User: An arginine juts from a helix of my target, an SCP2 domain-containing protein, and meets all three CDR loops of a nanobody binder.

The target: MPQFLSPQWLTALNQAATQHPGLDDHQKPLTVGYRITDGPHWCIAFTPGAVQVLTDPTPDQDVWFITDRHTASQMAAGTLDPLAAIIDGSMTLGGDPRRLTENQAVADQLSSLLADVPQD

The starting nanobody: QVQLQESGGGLVQAGGSLRLSCAASGSFDLLYLMGWYRQAPGKQRELVAHSLYDGSTKYADSVKGRFTISRDNAKNTVYLQMNSLKPEDTAVYYCNALVMWYGEPAKLYWGQGTQVTVSS

Predicted structure:
Amino acid sequence: MPQFLSPQWLTALNQAATQHPGLDDHQKPLTVGYRITDGPHWCIAFTPGAVQVLTDPTPDQDVWFITDRHTASQMAAGTLDPLAAIIDGSMTLGGDPRRLTENQAVADQLSSLLADVPQD
Amino acid sequence: QVQLQESGGGLVQAGGSLRLSCAASGSFDLLYLMGWYRQAPGKQRELVAHSLYDGSTKYADSVKGRFTISRDNAKNTVYLQMNSLKPEDTAVYYCNALVMWYGEPAKLYWGQGTQVTVSS
Repeated sequence: MPQFLSPQWLTALNQAATQHPGLDDHQKPLTVGYRITDGPHWCIAFTPGAVQVLTDPTPDQDVWFITDRHTASQMAAGTLDPLAAIIDGSMTLGGDPRRLTENQAVADQLSSLLADVPQD
Repeated sequence: QVQLQESGGGLVQAGGSLRLSCAASGSFDLLYLMGWYRQAPGKQRELVAHSLYDGSTKYADSVKGRFTISRDNAKNTVYLQMNSLKPEDTAVYYCNALVMWYGEPAKLYWGQGTQVTVSS
């Protein structure tokens, strides 16, 4: 089973991403960035018909989160609310989060993908 | 630079009502979240209510049904209508806002606080 935030974990996350439909044909691409200060950086790219995890992320992420391994593991375990983490300073939000919150299909795919990664 | 200015606090009898206001001033692209916290003497600061830019809200259980948060996005102002006040509601009430500039990390700002005192 891949260790959380390992290269193998990121490979598994990308494999899970291929099971999701991505965006409708006319929607603008959307990229969500993740930066773990004591760990990896990656992004999840939503395009028409596809979802991909990229470990060499593009410079133009539409929305991004910066946090540490501890905070990330708490959120993955369901013991820490992301908004609370932003308010207390343990996670940094940037970009335009409306791209996520106003697109339910993307939000649902993102939530499902993060919940379904094998392991741990 | 962003400043938050609270108003509307004061002394009120139990069972009474008060309306707090908090206006944000400065240069920003989005007030993503505005909210109210309170701190009673000898206690930790606690969430009372918050409102996201899209109108969604969250309330502490202790104030549900008695307090109502609302926003006027044109005035960059959040309000807290406090009804059926109890002596236990006595605290300093602080406004906060999660402020965004697109392309930059979000930043949380706090107001100076306004005293609410509920006498029996």

Reply: The structures and binding effects here are model predictions, and experiments might show otherwise. Numbering is sequential along each chain, not an antibody scheme, and residues are the binder's unless marked as the target's.

User: Is predicted binding stronger, weaker or unchanged with leucine in place of Tyr32 and threonine in place of Val99?

Reply: Tyr32 in CDR1 rests on target Pro97; Val99 in CDR3 has no steady contact. Predicted binding is much weaker. No reliable pose emerges, perhaps because leucine cannot cover the proline as a ring does.

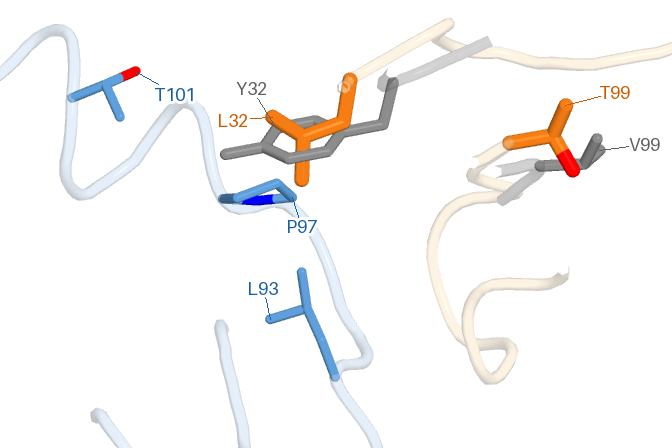
Leucine in place of Tyr32 and threonine in place of Val99 (old gray, new orange), with target Leu93, Pro97 and Thr101 (blue). The close-ups each come from a single predicted structure, whose polar contacts are dashed; the description keeps to bonds found in a majority of the models.

User: Should valine in place of Leu98 and tyrosine in place of Ala106 enter affinity maturation?

Reply: In CDR3, Leu98 touches target Ile86, and Ala106 pairs backbones with target Leu93. No; they are expected to undermine binding badly. Placement becomes uncertain. Valine may fall short, or tyrosine may disturb the pairing.

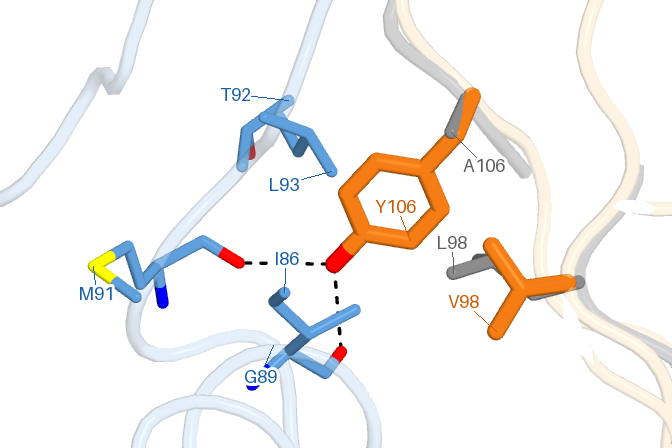
Valine in place of Leu98 and tyrosine in place of Ala106, with target Ile86 and Leu93.

User: Is computed binding better with aspartate in place of Tyr32 and leucine in place of Tyr102?

Reply: Tyr32 covers target Pro97; Tyr102 in CDR3 touches target Asp96 and hydrogen-bonds to target Arg98. No, modelled binding is far worse. No convincing complex forms; burying a charge against proline is probably costly.

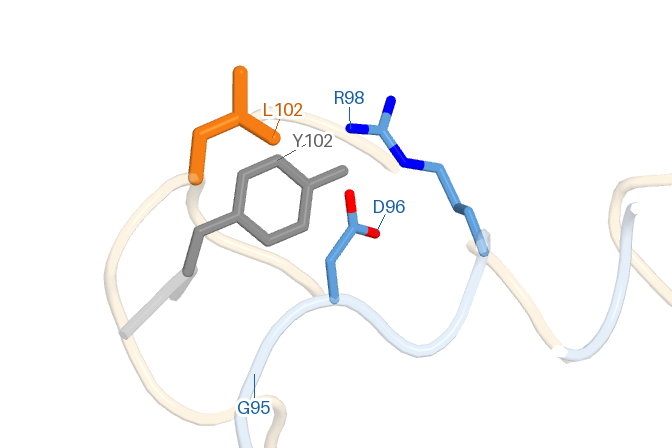
Leucine in place of Tyr102, with target Asp96 and Arg98.

User: Gain, loss or no change from arginine in place of Leu30 and isoleucine in place of Leu33?

Reply: These CDR1 leucines touch target Arg98 and Leu83, respectively. A large predicted loss. The pose is unresolved, and repulsion between the arginines may contribute.

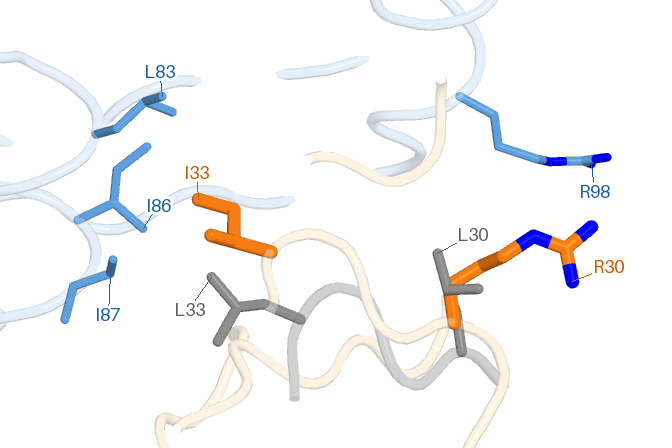
Arginine in place of Leu30 and isoleucine in place of Leu33, with target Leu83 and Arg98.

User: Do methionine in place of Glu104 and aspartate in place of Pro105 compromise recognition?

Reply: In CDR3, Glu104 grazes target Trp64, Gly94 and Gly95; Pro105 rests on target Thr92. No, predicted recognition improves, making this variant the running best. Met104 forms a backbone hydrogen bond with target Gly95. Asp105 keeps the threonine contact and hydrogen-bonds to target Trp64, while Tyr102 now also leans on target Arg98. The added bonds probably anchor the loop, though neither mutation can take sole credit.

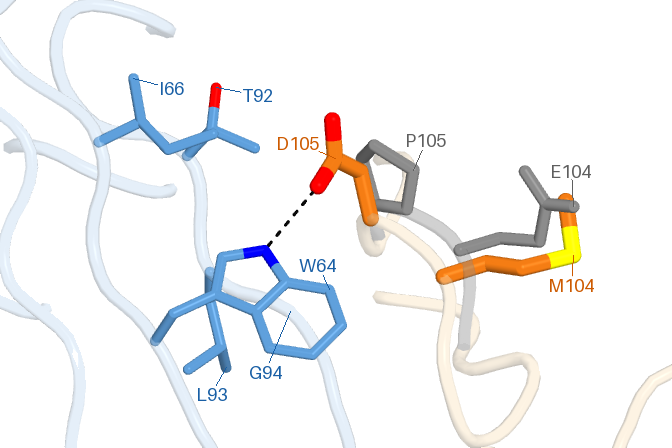
Methionine in place of Glu104 and aspartate in place of Pro105, with target Trp64 and Thr92.

User: How would you sort leucine in place of Tyr32 plus glutamate in place of Met104: predicted stronger, weaker or unchanged?

Reply: Tyr32 now touches target Leu93 and Pro97; Met104 bonds to target Gly95. Much weaker than the running best, by prediction. There is no dependable pose, possibly for want of the aromatic ring.

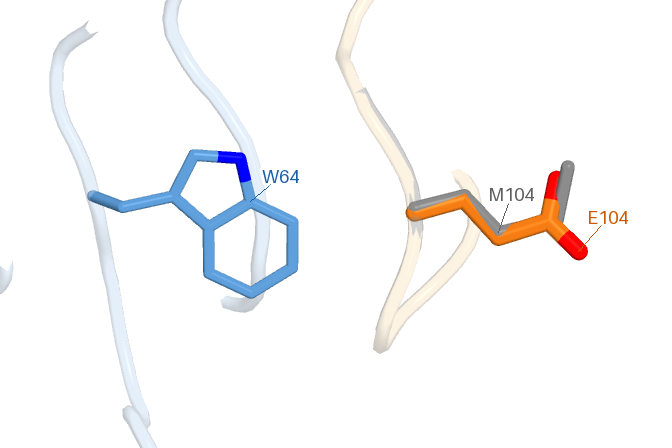
Glutamate in place of Met104, with target Trp64.

User: Do isoleucine in place of Tyr32 and asparagine in place of Tyr53 belong in affinity maturation?

Reply: Tyr32 covers target Leu93 and Pro97. Tyr53 in CDR2 lies against target Arg98 and Glu102, hydrogen-bonding to target Thr101 and Glu102. No; computed binding drops sharply. The arrangement is uncertain, and smaller residues probably cannot span those contacts.

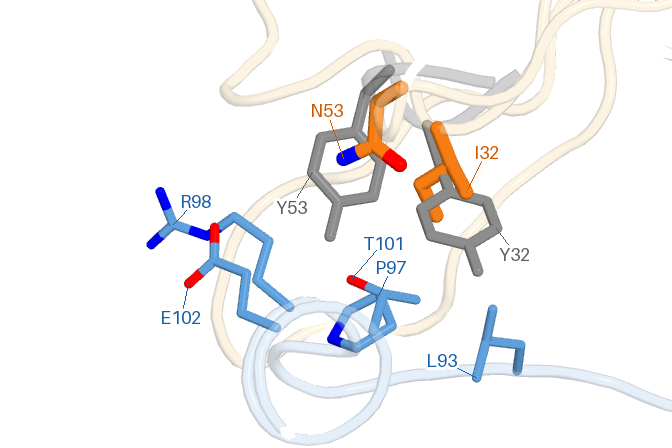
Isoleucine in place of Tyr32 and asparagine in place of Tyr53, with target Pro97, Thr101 and Glu102.

User: Is the nanobody predicted to bind better with valine in place of Met100 and tyrosine in place of Ala106?

Reply: Met100 in CDR3 lies across target Leu93, Gly94 and Pro97; Ala106 pairs with target Leu93. No, far worse in the model. No clear pose remains; valine may lack methionine's flexible reach.

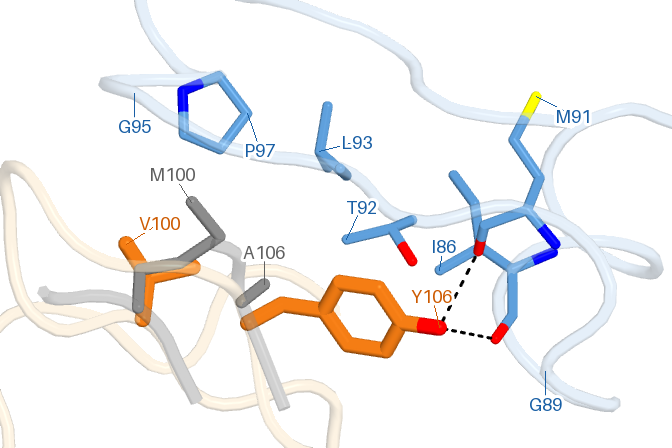
Valine in place of Met100 and tyrosine in place of Ala106, with target Leu93 and Pro97.

User: Gain, loss or neither from leucine in place of Tyr32 and glutamate in place of Asp105?

Reply: Tyr32 touches target Leu93 and Pro97, and Asp105 target Trp64 and Thr92. A large computed loss. Leu32 keeps only the proline contact. Glu105 meets target Ile66 and Thr92 without the tryptophan bond, and Met100 leaves target Gly94. Both mutations plausibly loosen the fit.

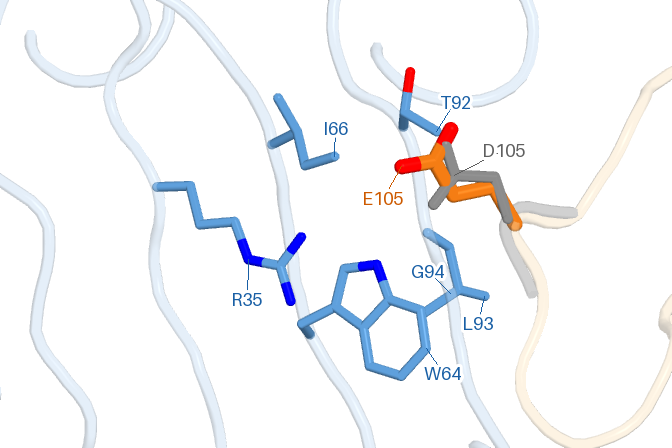
Glutamate in place of Asp105, with target Trp64, Ile66 and Thr92.

User: Does recognition suffer with leucine in place of Tyr32 and proline in place of Asp105?

Reply: The same contacts are at stake, including the bond to target Trp64. Yes, predicted recognition suffers severely. The binder has no settled position; proline cannot supply that side-chain bond, which may compound the ring's removal.

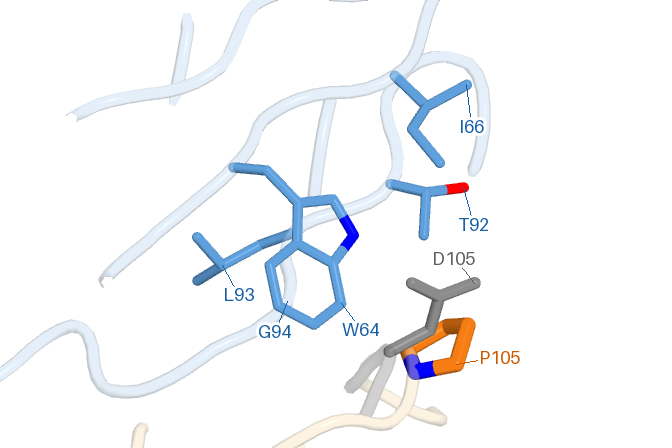
Proline in place of Asp105, with target Trp64 and Thr92.

User: Is modelled binding stronger, weaker or unchanged with isoleucine in place of both Leu30 and Leu98?

Reply: They touch target Arg98 and Ile86, respectively. Expect a much weaker binder. Ile30 keeps its contact, but Ile98 only skims target Leu83, Ile86 and Ile87. Tyr102 loses its packing against target Asp96 and Arg98, although Trp110 reaches target Ile87. Branching nearer the backbone may fit poorly at 98.

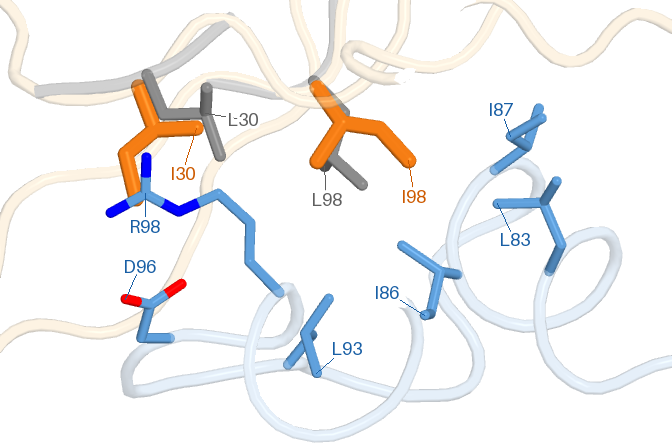
Isoleucine in place of Leu30 and Leu98, with target Ile86 and Arg98.

User: Should maturation include proline in place of Leu30 and lysine in place of Tyr102?

Reply: Both original residues contact target Arg98. No; modelled binding falls steeply. No trustworthy pose results. Proline may distort CDR1, and lysine may repel the arginine.

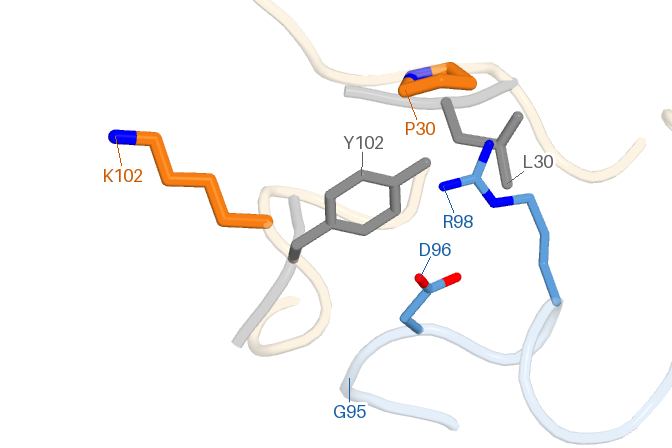
Proline in place of Leu30 and lysine in place of Tyr102, overlaid on the earlier pose, with target Asp96 and Arg98.

User: Is expected binding better with isoleucine in place of Tyr32 and glutamate in place of Leu33?

Reply: Tyr32 covers target Leu93 and Pro97; Leu33 meets target Leu83. No, it is predicted to be far worse. Placement is unclear, and a charge probably suits this hydrophobic patch poorly.

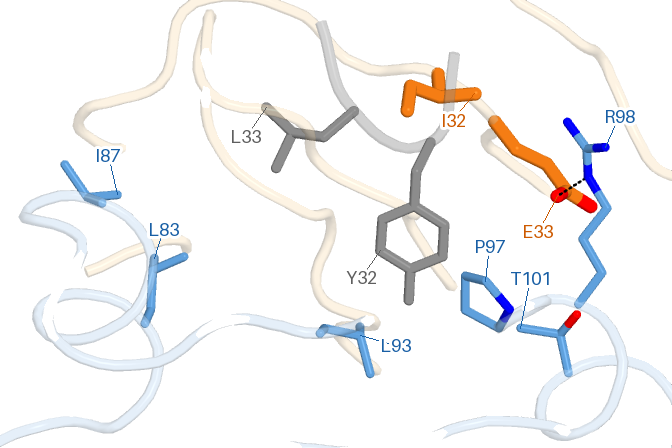
Isoleucine in place of Tyr32 and glutamate in place of Leu33, with target Leu83, Leu93 and Pro97.

User: Gain, loss or no change from alanine in place of Leu98 and leucine in place of Tyr102?

Reply: Leu98 touches target Ile86, and Tyr102 target Asp96 and Arg98. A large modelled loss. The complex is poorly defined; alanine may leave a hydrophobic gap.

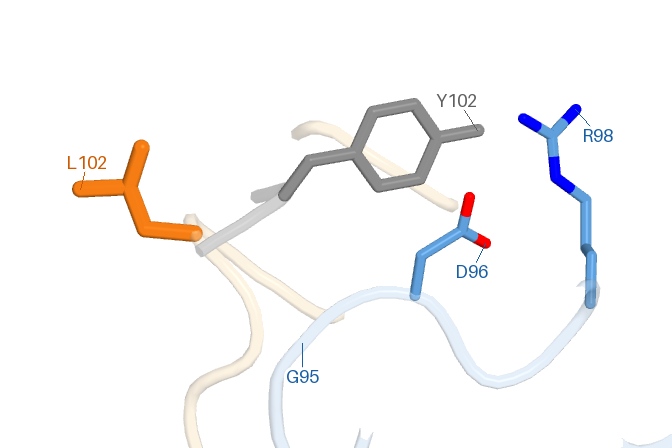
Leucine in place of Tyr102, overlaid on the earlier pose, with target Asp96 and Arg98.

User: Do tyrosine in place of His50 and serine in place of Ala106 compromise recognition?

Reply: His50 in CDR2 brushes target Leu83; Ala106 pairs with target Leu93. No, computed recognition improves, and this becomes the running best. Tyr50 settles against target Leu83 and Ile87. Ser106 keeps the pairing and adds a hydrogen bond to the backbone of target Leu93. The larger ring and the small hydroxyl may both help.

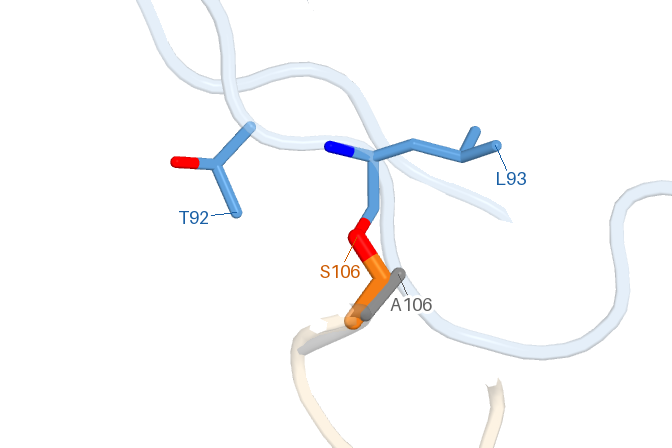
Serine in place of Ala106, with target Thr92 and Leu93.

User: Sort methionine in place of Leu98 plus histidine in place of Tyr102: predicted stronger, weaker or unchanged?

Reply: Leu98 meets target Ile86, and Tyr102 target Asp96 and Arg98. Much weaker, the model suggests. Met98 retains its contact, while His102 holds none steadily. Losing those contacts without compensation may matter, as may methionine's different shape.

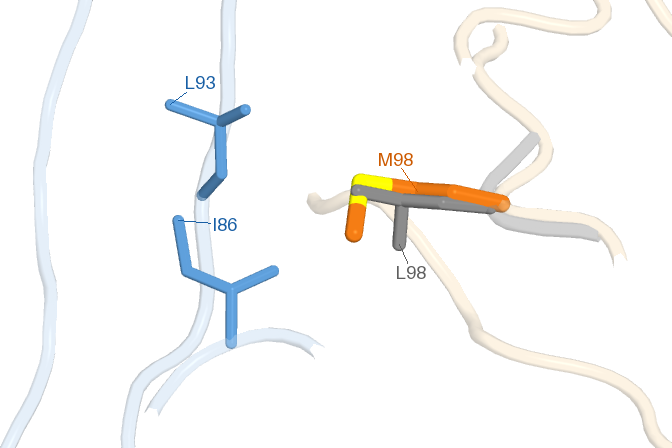
Methionine in place of Leu98, with target Ile86 and Leu93.

User: Should isoleucine in place of Asp105 and arginine in place of Leu108 enter maturation?

Reply: Asp105 engages target Trp64 and Thr92; Leu108 in CDR3 touches target Ile87. No; predicted binding weakens. Ile105 meets target Ile66 and Thr92 without the tryptophan bond, and Arg108 bonds to the backbone of target Ile86 and Ile87. Leu30 leaves target Arg98, and Leu33 and Tyr50 leave target Leu83, losses that probably outweigh the new bonds.

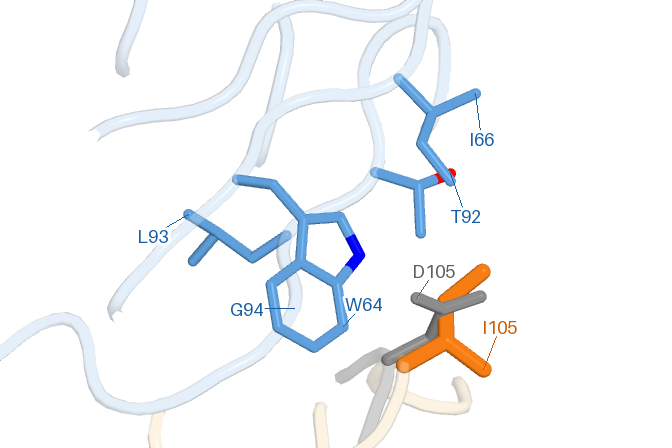
Isoleucine in place of Asp105, with target Trp64, Ile66 and Thr92.

User: Is the nanobody expected to bind better with tryptophan in place of Ser106 and proline in place of Leu108?

Reply: Ser106 bonds to target Leu93; Leu108 rests on target Ile87. No, computed binding is far worse. The backbone pairing and isoleucine contact survive, and Trp106 spreads over target Leu93, Gly94 and Pro97. However, Tyr32 loses both its contacts and Tyr53 its bond to target Thr101, suggesting that the bulky ring displaces its neighbours.

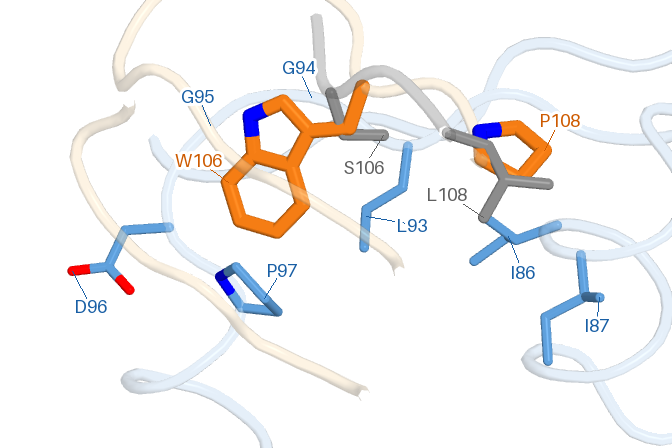
Tryptophan in place of Ser106 and proline in place of Leu108, with target Ile87, Leu93 and Pro97.

User: Gain, loss or no change from proline in place of Tyr102 and glutamate in place of Met104?

Reply: Tyr102 engages target Asp96 and Arg98; Met104 bonds to target Gly95. Essentially no predicted change, so the running best stays. Pro102 makes no steady contact, but Asp29 gains a salt bridge to target Arg98, which may compensate. Glu104 keeps the backbone bond, so that bond does not require methionine.

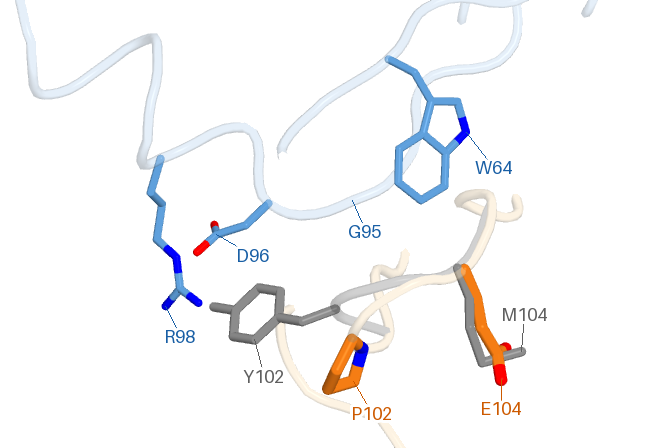
Proline in place of Tyr102 and glutamate in place of Met104, with target Gly95, Asp96 and Arg98.

User: Which design is best overall?

Reply: The one carrying Tyr50, Met104, Asp105 and Ser106: QVQLQESGGGLVQAGGSLRLSCAASGSFDLLYLMGWYRQAPGKQRELVAYSLYDGSTKYADSVKGRFTISRDNAKNTVYLQMNSLKPEDTAVYYCNALVMWYGMDSKLYWGQGTQVTVSS

It is predicted to bind far better than the start, with moderate confidence in its interface.

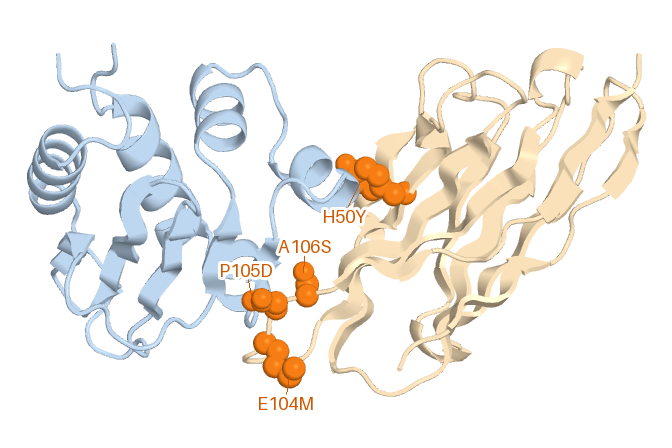
The final complex, target pale blue and binder pale orange, with side chains that differ from the start as orange spheres.

User: What does this target want from a binder?

Reply: Mutations come in pairs here, so individual preferences are inferences. The predictions favor CDR3 backbone bonds from positions 104 and 106 to target Gly95 and Leu93, with a small serine at 106 and Asp105 bonding to target Trp64. They favor hydrophobic cover from Leu33, Tyr50, Leu98 and Leu108 over target Leu83, Ile86 and Ile87, and from aromatic Tyr32 and flexible Met100 over target Leu93 and Pro97. Tyr53 supplies hydrogen bonds to target Thr101 and Glu102 and joins Leu30 and Tyr102 around target Arg98, though Tyr102 may be dispensable when that arginine finds another partner.

They argue against removing the ring at 32, reshaping Leu98, adding bulk at 106, or putting charges on the hydrophobic patch.